# Substitutions in a minibinder against a Brucella cupin domain-containing protein

The target is a cupin domain-containing protein from Brucella.

Target sequence: MTDMELQIGGVIEAPGFRGTVLGCLEAGAVVIEAEINGEIEAHVSHNTEVAVLLSGCMRVVMQGEERLFRVGEFVIIPKGVEHAVVAEIPSRLLLIGAMD

Starting binder sequence: GSIFFTAKELKEAGEEALELLYEAAEVVAKRKNKEALRILMIIYNAMRKEILKRKISKRGKELLDEIYKVFEENLKQ

This is the structural model for those sequences.
């Protein structure tokens, strides 16, 4: 994500990604309902992220591995780790930023 | 822009996060993924602490109870 200001109810859009901020837990920690369609290009997260797949199916490319995630599975993306995401079909996630 | 909203939506939009957490907890519980449930429980406790600092709606209180039941029923072991 770029230098956008995140607020509850705000929408974050980028190629392949649309997220709605539903909660703010503490400075830098947000709860996002995310929709992924197509591909999110490789990028680095400024905070540790946790994603739980609610519907759909996606592949995550991270740390030299590519792994398929199905509904009810989760991924932890550590701060500073480059990753890309490919949604096999339109997918919804619970996305939590900043665990550290 | 669409990214910027006022803080006046915080209490209700914060409780909307409980709806999403409940959905996630149920989905993960169906998959019997205890590791993910424990992570969600940590998030739940942080959200609950923050939400209870202010007046909570009847729906919000119900969601807190229902989500806790999902953790309790699935993390007994």
């Amino acid at each position: 994500m770029t230098d956008m200001e995140l607020q509850i109810g705000g929408v974050i859009e980028a190629p392949g990604f649309r997220g709605t901020v539903l909660g703010c837990l503490e400075a830098g920690a947000v709860v996002i309902e995310a929709e992924i369609n197509g591909e999110i290009e490789a990028h680095v997260s400024h905070n540790t992220e946790v994603a739980v797949l609610l519907s759909g199916c996606m592949r995550v490319v991270m740390q030299g591995e590519e792994r398929l995630f199905r509904v009810g599975e989760f991924v932890i993306i550590p701060k500073g780790v480059e990753h890309a995401v490919v949604a096999e079909i339109p997918s919804r996630l619970l996305l939590i930023g900043a665990m550290d | 822009g669409s990214i910027f909203f006022t803080a006046k939506e915080l209490k209700e939009a914060g409780e909307e996060a409980l709806e999403l957490l409940y959905e996630a907890a149920e989905v993960v519980a169906k998959r019997k993924n205890k590791e993910a449930l424990r992570i969600l429980m940590i998030i739940y406790n942080a959200m609950r602490k923050e939400i209870l600092k202010r007046k909570i709606s009847k729906r919000g209180k119900e969601l807190l109870d229902e989500i806790y039941k999902v953790f309790e029923e699935n993390l007994k072991q």

All structures and effects described here are model predictions, and none has been checked by experiment.

## The binder's first helix and flanking positions

Candidate 1 makes the binder substitutions F4→H and A24→M, which are expected to reduce affinity. The methionine extends the alanine's contact with target L94 to V52, L95 and I96, while position 4 trades packing on target E5 for a faint contact with R67. The binder sits differently, perhaps to accommodate the longer side chain. The starting design remains the baseline.

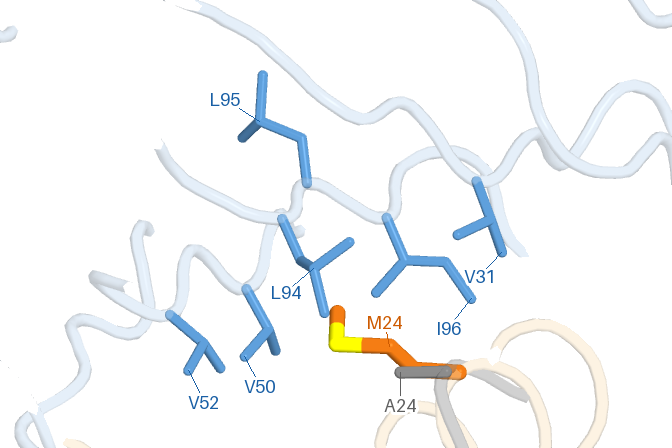
A24→M near target V52, L94, L95 and I96, with the old binder overlaid on the new pose (old side chain gray, new orange, target residues blue). Each close-up shows one of several predicted models, with close polar atoms joined by dashes; the description keeps to bonds found in a majority of the models.

For candidate 2, with E16→M, L20→S and E23→Q, a large reduction in affinity is expected. No reliable binding arrangement emerges. In the baseline, binder L20 rests against target L22, E33, L54 and L94, and binder E23 forms a salt bridge with target R92. Serine offers little nonpolar surface and glutamine has no charge, so both interactions probably suffer.

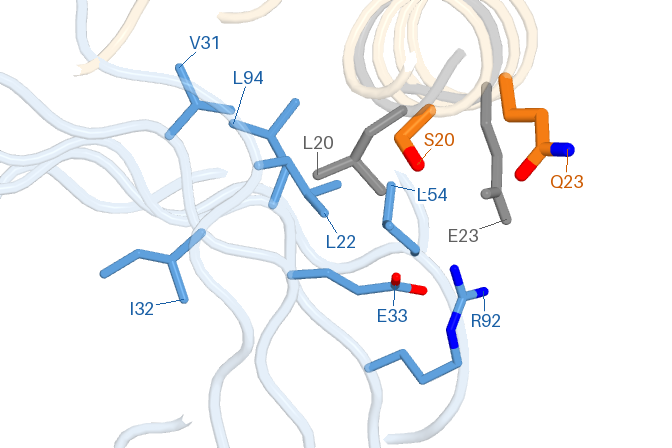
L20→S and E23→Q on the baseline pose, near target L22, E33, L54, R92 and L94.

Candidate 3 combines L20→D, L21→Y and E35→R and is expected to reduce affinity sharply. Its placement is uncertain. Aspartate would bring a negative charge among the target's leucines and beside its E33, a plausible liability. However, the candidate also alters binder L21, which grazes target L94, and binder E35, which lies against target F74.

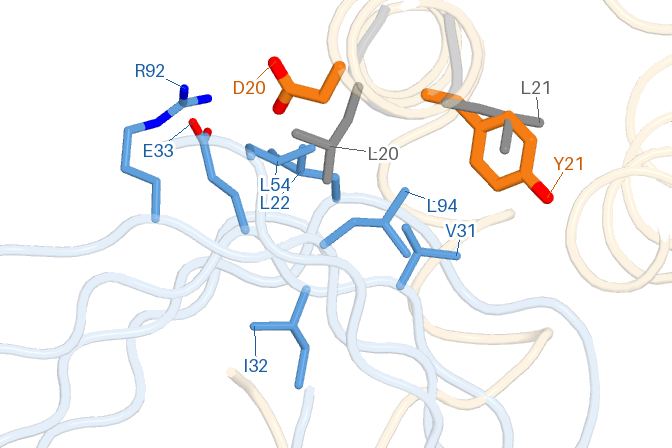
L20→D and L21→Y on the baseline pose, near target L22, E33, L54 and L94.

## The N-terminal loop and the helical face

In candidate 4, I3→S and E35→R are expected to lower affinity greatly. Binder I3 originally packs against target M4 and E5, and serine has less surface to offer there. The other substitution reverses a charge beside target F74. With no dependable model of the complex, the cause stays open.

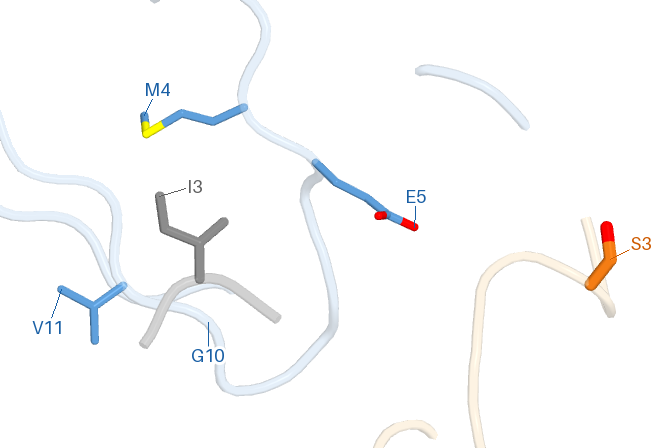
I3→S on the baseline pose, near target M4 and E5.

Candidate 5 carries A13→Y, L20→K and E35→V, and its expected affinity is far below the baseline's. The binder finds no convincing position. Lysine might pair with target E33, but its charge seems poorly suited to the leucines that binder L20 covers. The substitutions beside target I8 (position 13) and F74 (position 35) may also contribute.

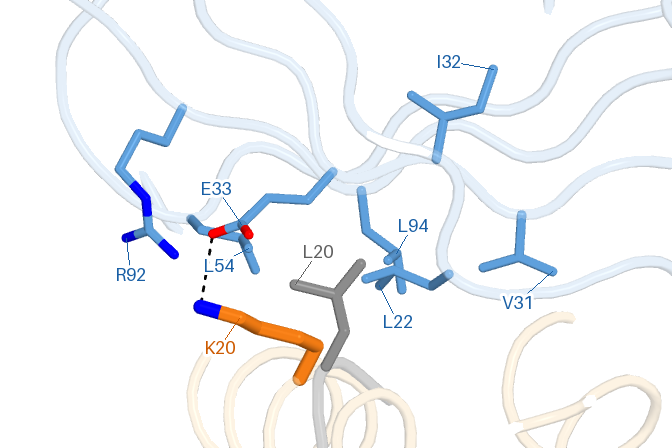
L20→K among target L22, E33, L54 and L94.

Candidate 6 introduces F5→Y and A24→P, with a steep expected drop in affinity. Binder F5 only brushes target Q7 and I8, whereas A24 sits within the first helix against target L94. Proline lacks the backbone NH that a helix uses for hydrogen bonding, making it the likelier cause, though the complex is too uncertain to confirm this.

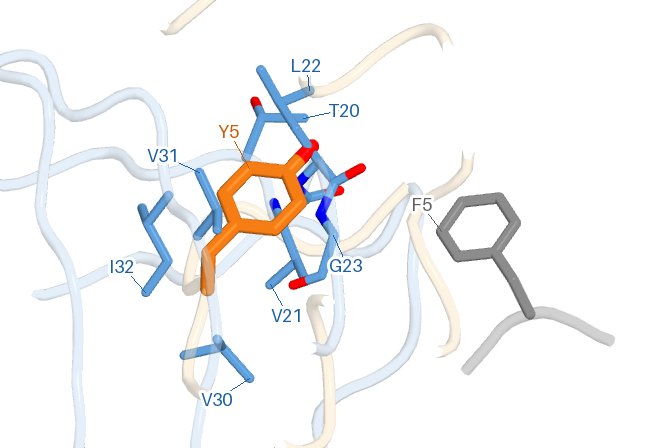
F5→Y on the baseline pose, near target V21, L22, G23 and V30.

The substitutions of candidate 7, S2→H, I3→M and N33→W, are expected to reduce affinity. Binder S2 has no consistent partner, I3 meets target M4 and E5, and N33 lightly touches target G72, E73 and F74. Tryptophan could crowd that strand, but no trustworthy arrangement is available to show it.

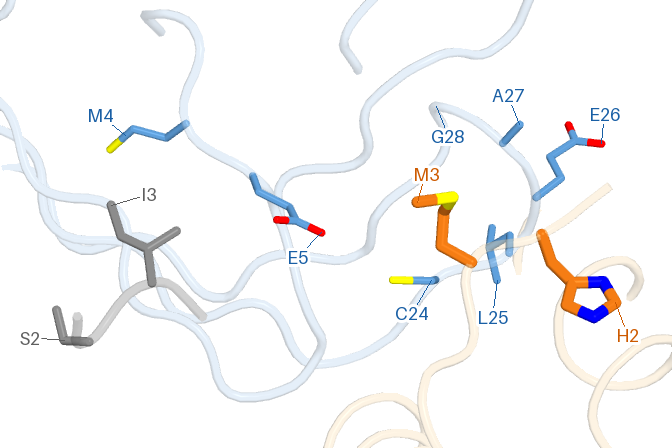
I3→M and S2→H on the baseline pose, near target M4, E5, C24 and L25.

Candidate 8 joins I3→M with L21→Y and A36→P, and lower affinity is expected. Its docking is unresolved. Proline may disturb the second helix where binder A36 meets target F74, and tyrosine adds bulk near target L94. Neither effect can be separated from the loop substitution.

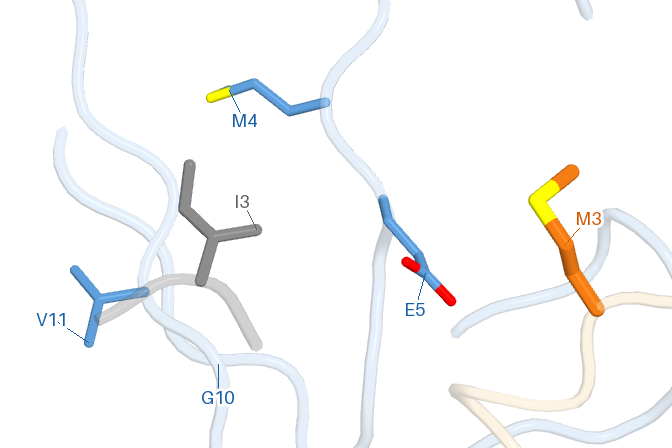
I3→M on the baseline pose, near target M4 and E5.

With I3→L, E35→V and L40→R, candidate 9 is expected to bind much more weakly. No clear binding mode results. Leucine is a conservative replacement at position 3, so the second helix is the more suspect region: valine favors helices less than glutamate does, and arginine puts a charge where binder L40 skims the nonpolar target V52.

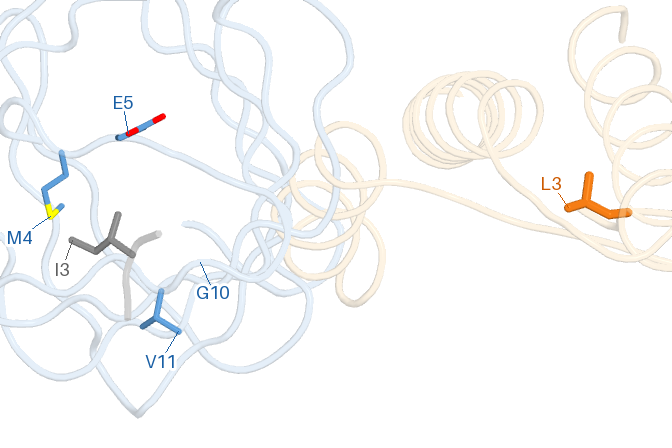
I3→L on the baseline pose, near target M4 and E5.

Candidate 10 contains L10→A, A24→V and M47→K, which are expected to reduce affinity substantially. The original residues meet target I8, L94 and L25, respectively. The substitutions shorten, branch or charge those nonpolar side chains, and any of them could account for the binder's failure to settle.

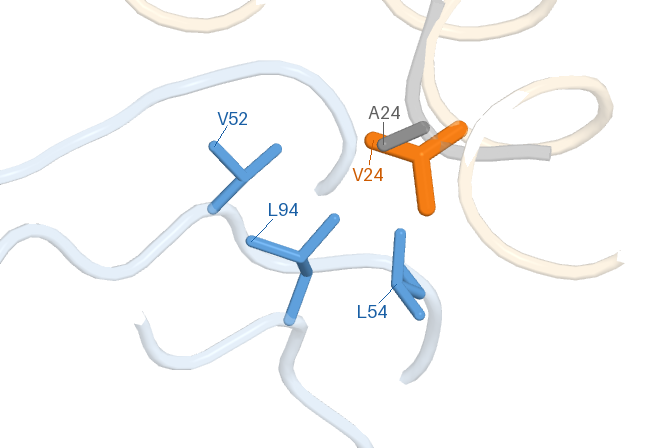
A24→V on the baseline pose, near target V52, L54 and L94.

## The loop–helix junction and other interface edges

Candidate 11 has I3→P, A13→F and V27→L, for which a large loss of affinity is expected. It enlarges the binder residues facing target I8 (position 13) and V71 (position 27), and stiffens the loop beside target M4. Its placement is unreliable, so these contacts do not identify a cause.

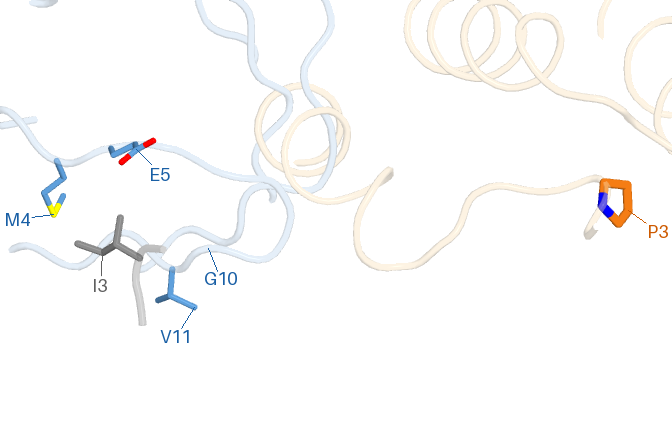
I3→P on the baseline pose, near target M4 and E5.

Candidate 12 pairs A13→F with E16→R and is expected to enhance affinity greatly. Where alanine meets target I8, phenylalanine lies against G9 and L22. Binder E16 only grazes target L22, but arginine packs against it and forms a salt bridge with target E33. Together these gains appear to outweigh the nearby positive charge of target R92, although neither substitution is tested alone.

The binder also shifts. Its I3 reaches target I8 and C24, its A24 moves from target L94 to V52, and its L10 and A17 lose target I8 and V31, respectively. This candidate becomes the baseline, carrying F13 and R16 forward.

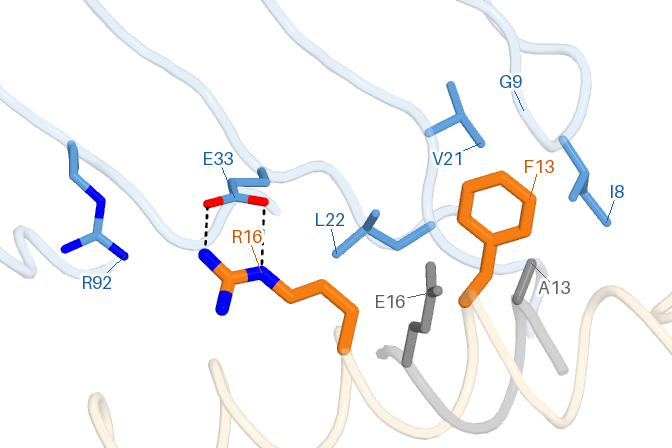
A13→F and E16→R near target I8, G9, L22, E33 and R92.

Candidate 13 adds S2→N and I3→P, leaving expected affinity about unchanged. Asparagine makes a marginal contact with target Q7, and proline gives up the isoleucine's packing on target I8 and C24. That packing therefore seems to contribute little. The baseline is retained.

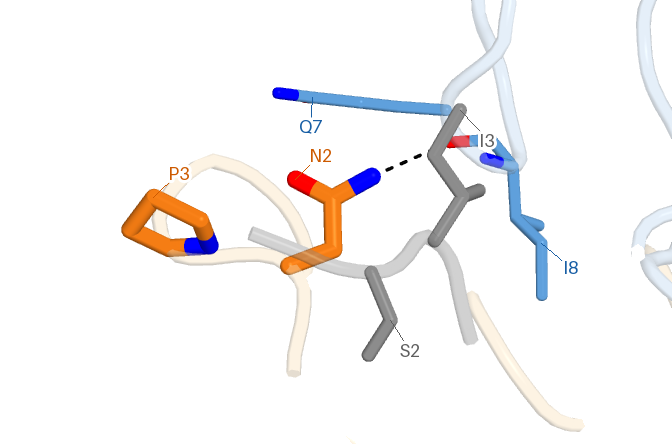
I3→P and S2→N near target Q7 and I8, with the old binder overlaid on the new pose.

Under V27→L, A46→G and F71→I, the expected affinity of candidate 14 falls steeply. No credible complex emerges. Leucine may fit poorly where binder V27 meets target V71 and G72, and glycine removes the methyl group facing target L25 while loosening the helix. Binder F71 has no regular target partner, so any effect there is probably on folding.

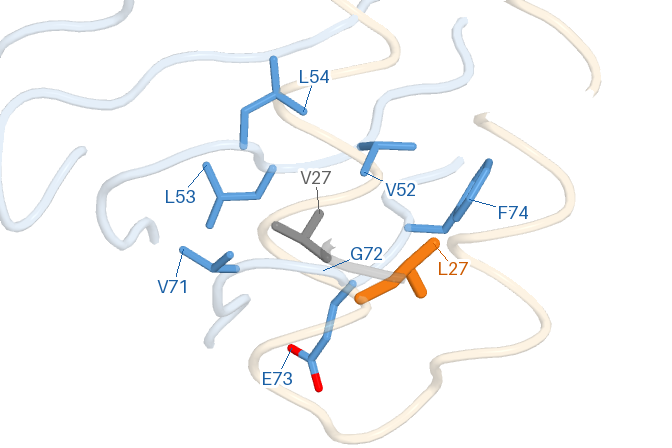
V27→L on the baseline pose, near target L54, V71, G72 and F74.

## The binder loop beside target residues 22–25

Candidate 15 applies I3→P, F13→V and A36→G, which are expected to enhance affinity. Proline touches target M4 in place of I8 and C24, and glycine keeps only slight contact with target F74. Valine exchanges the ring's packing on target G9 and L22 for light contacts with I8 and L22 through L25.

As the binder shifts, its L10 settles against target Q7, G23 and C24. The smaller residue at position 13 may allow this, but the substitutions are not isolated. P3, V13 and G36 join R16 in the new baseline.

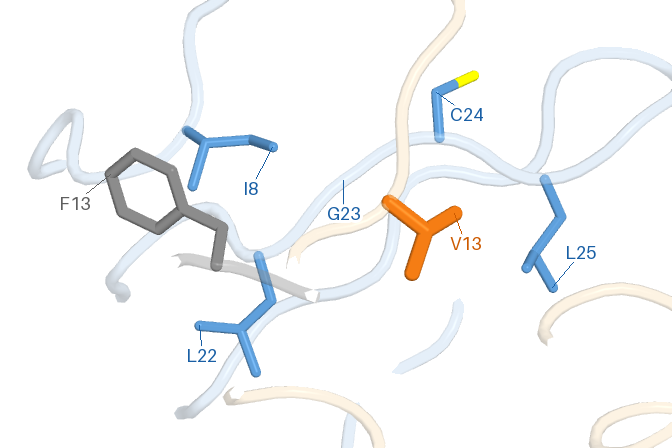
F13→V near target I8, L22, G23, C24 and L25, with the old binder overlaid on the new pose.

Candidate 16 makes F4→Y and G14→E, and a reduction in affinity is expected. Position 4 loses a faint contact with target M4, and position 14 loses its backbone hydrogen bond to target L22. Glycine may permit a loop shape that glutamate disfavors. In the shifted complex, binder L10 leaves target Q7, G23 and C24, and new packing by binder F5 and V13 around target I8 apparently does not compensate.

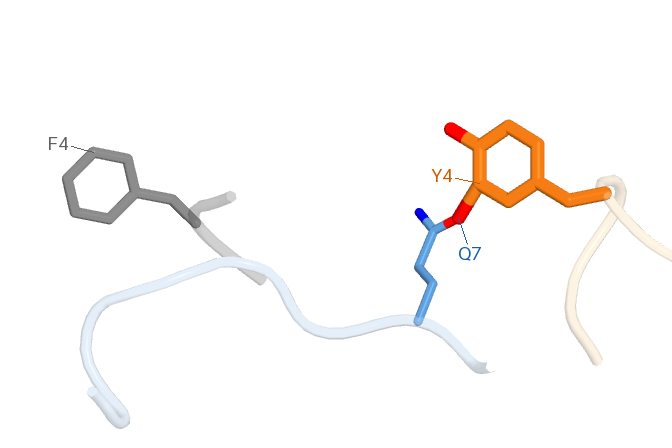
F4→Y near target Q7, with the old binder overlaid on the new pose.

Candidate 17 combines L10→I, V13→F and I43→A and is expected to reduce affinity greatly. Phenylalanine packs on target I8, G9 and L22, more firmly than valine does, but isoleucine keeps none of the contacts of binder L10. The binder shifts, breaking the backbone hydrogen bonds from its E12 to target C24 and its G14 to target L22. Alanine also nearly loses target I96. F13 is tolerated in candidate 12, so the ring alone is an unlikely explanation.

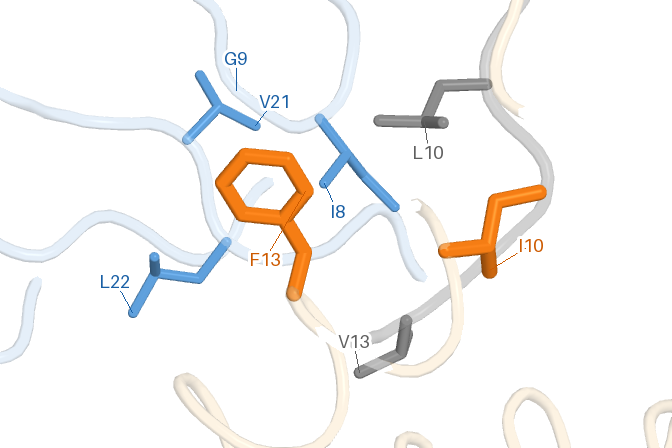
V13→F and L10→I near target I8, G9 and L22, with the old binder overlaid on the new pose.

## The interface as a whole

Candidate 15 is the best design overall, differing from the start by I3→P, A13→V, E16→R and A36→G. Its interface is modelled with confidence, and its expected affinity is far above the starting design's.

Final binder sequence: GSPFFTAKELKEVGERALELLYEAAEVVAKRKNKEGLRILMIIYNAMRKEILKRKISKRGKELLDEIYKVFEENLKQ

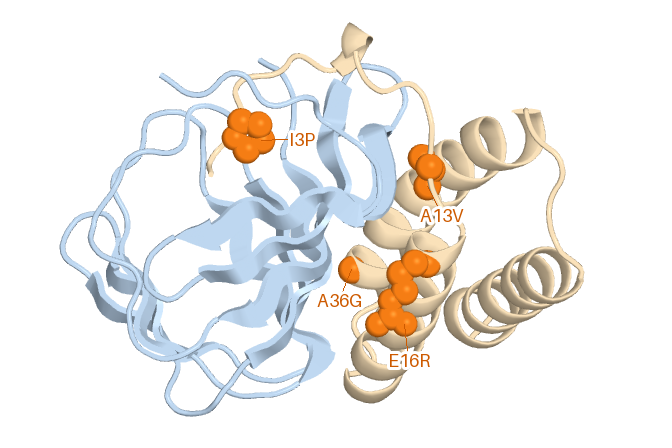
The final complex, with the target pale blue, the binder pale orange and side chains that differ from the start as orange spheres.

The predictions favor a binder that covers the target's nonpolar strands with hydrophobic helical side chains. Binder L20 lies on target L54 and L94, A24 on V52, and V27 and V28 around V71, G72 and F74. On the second helix, binder I39 and L40 meet target F74, I43 meets I96, and A46 and M47 meet L25. Complementary charges border this surface, with binder R16, E23 and K49 pairing with target E33, R92 and E26, respectively.

In the loop, the predictions favor leucine at binder position 10, glycine at 14, and backbone hydrogen bonds to target L22 and C24. Position 13 can accommodate valine or phenylalanine depending on its neighbors, and position 3 tolerates proline.

They disfavor polar or charged residues at binder position 20, larger residues at 24 and 27, proline within the helices, and substitutions that pull the loop off the target strand. Each of these preferences is inferred from substitutions made in combination.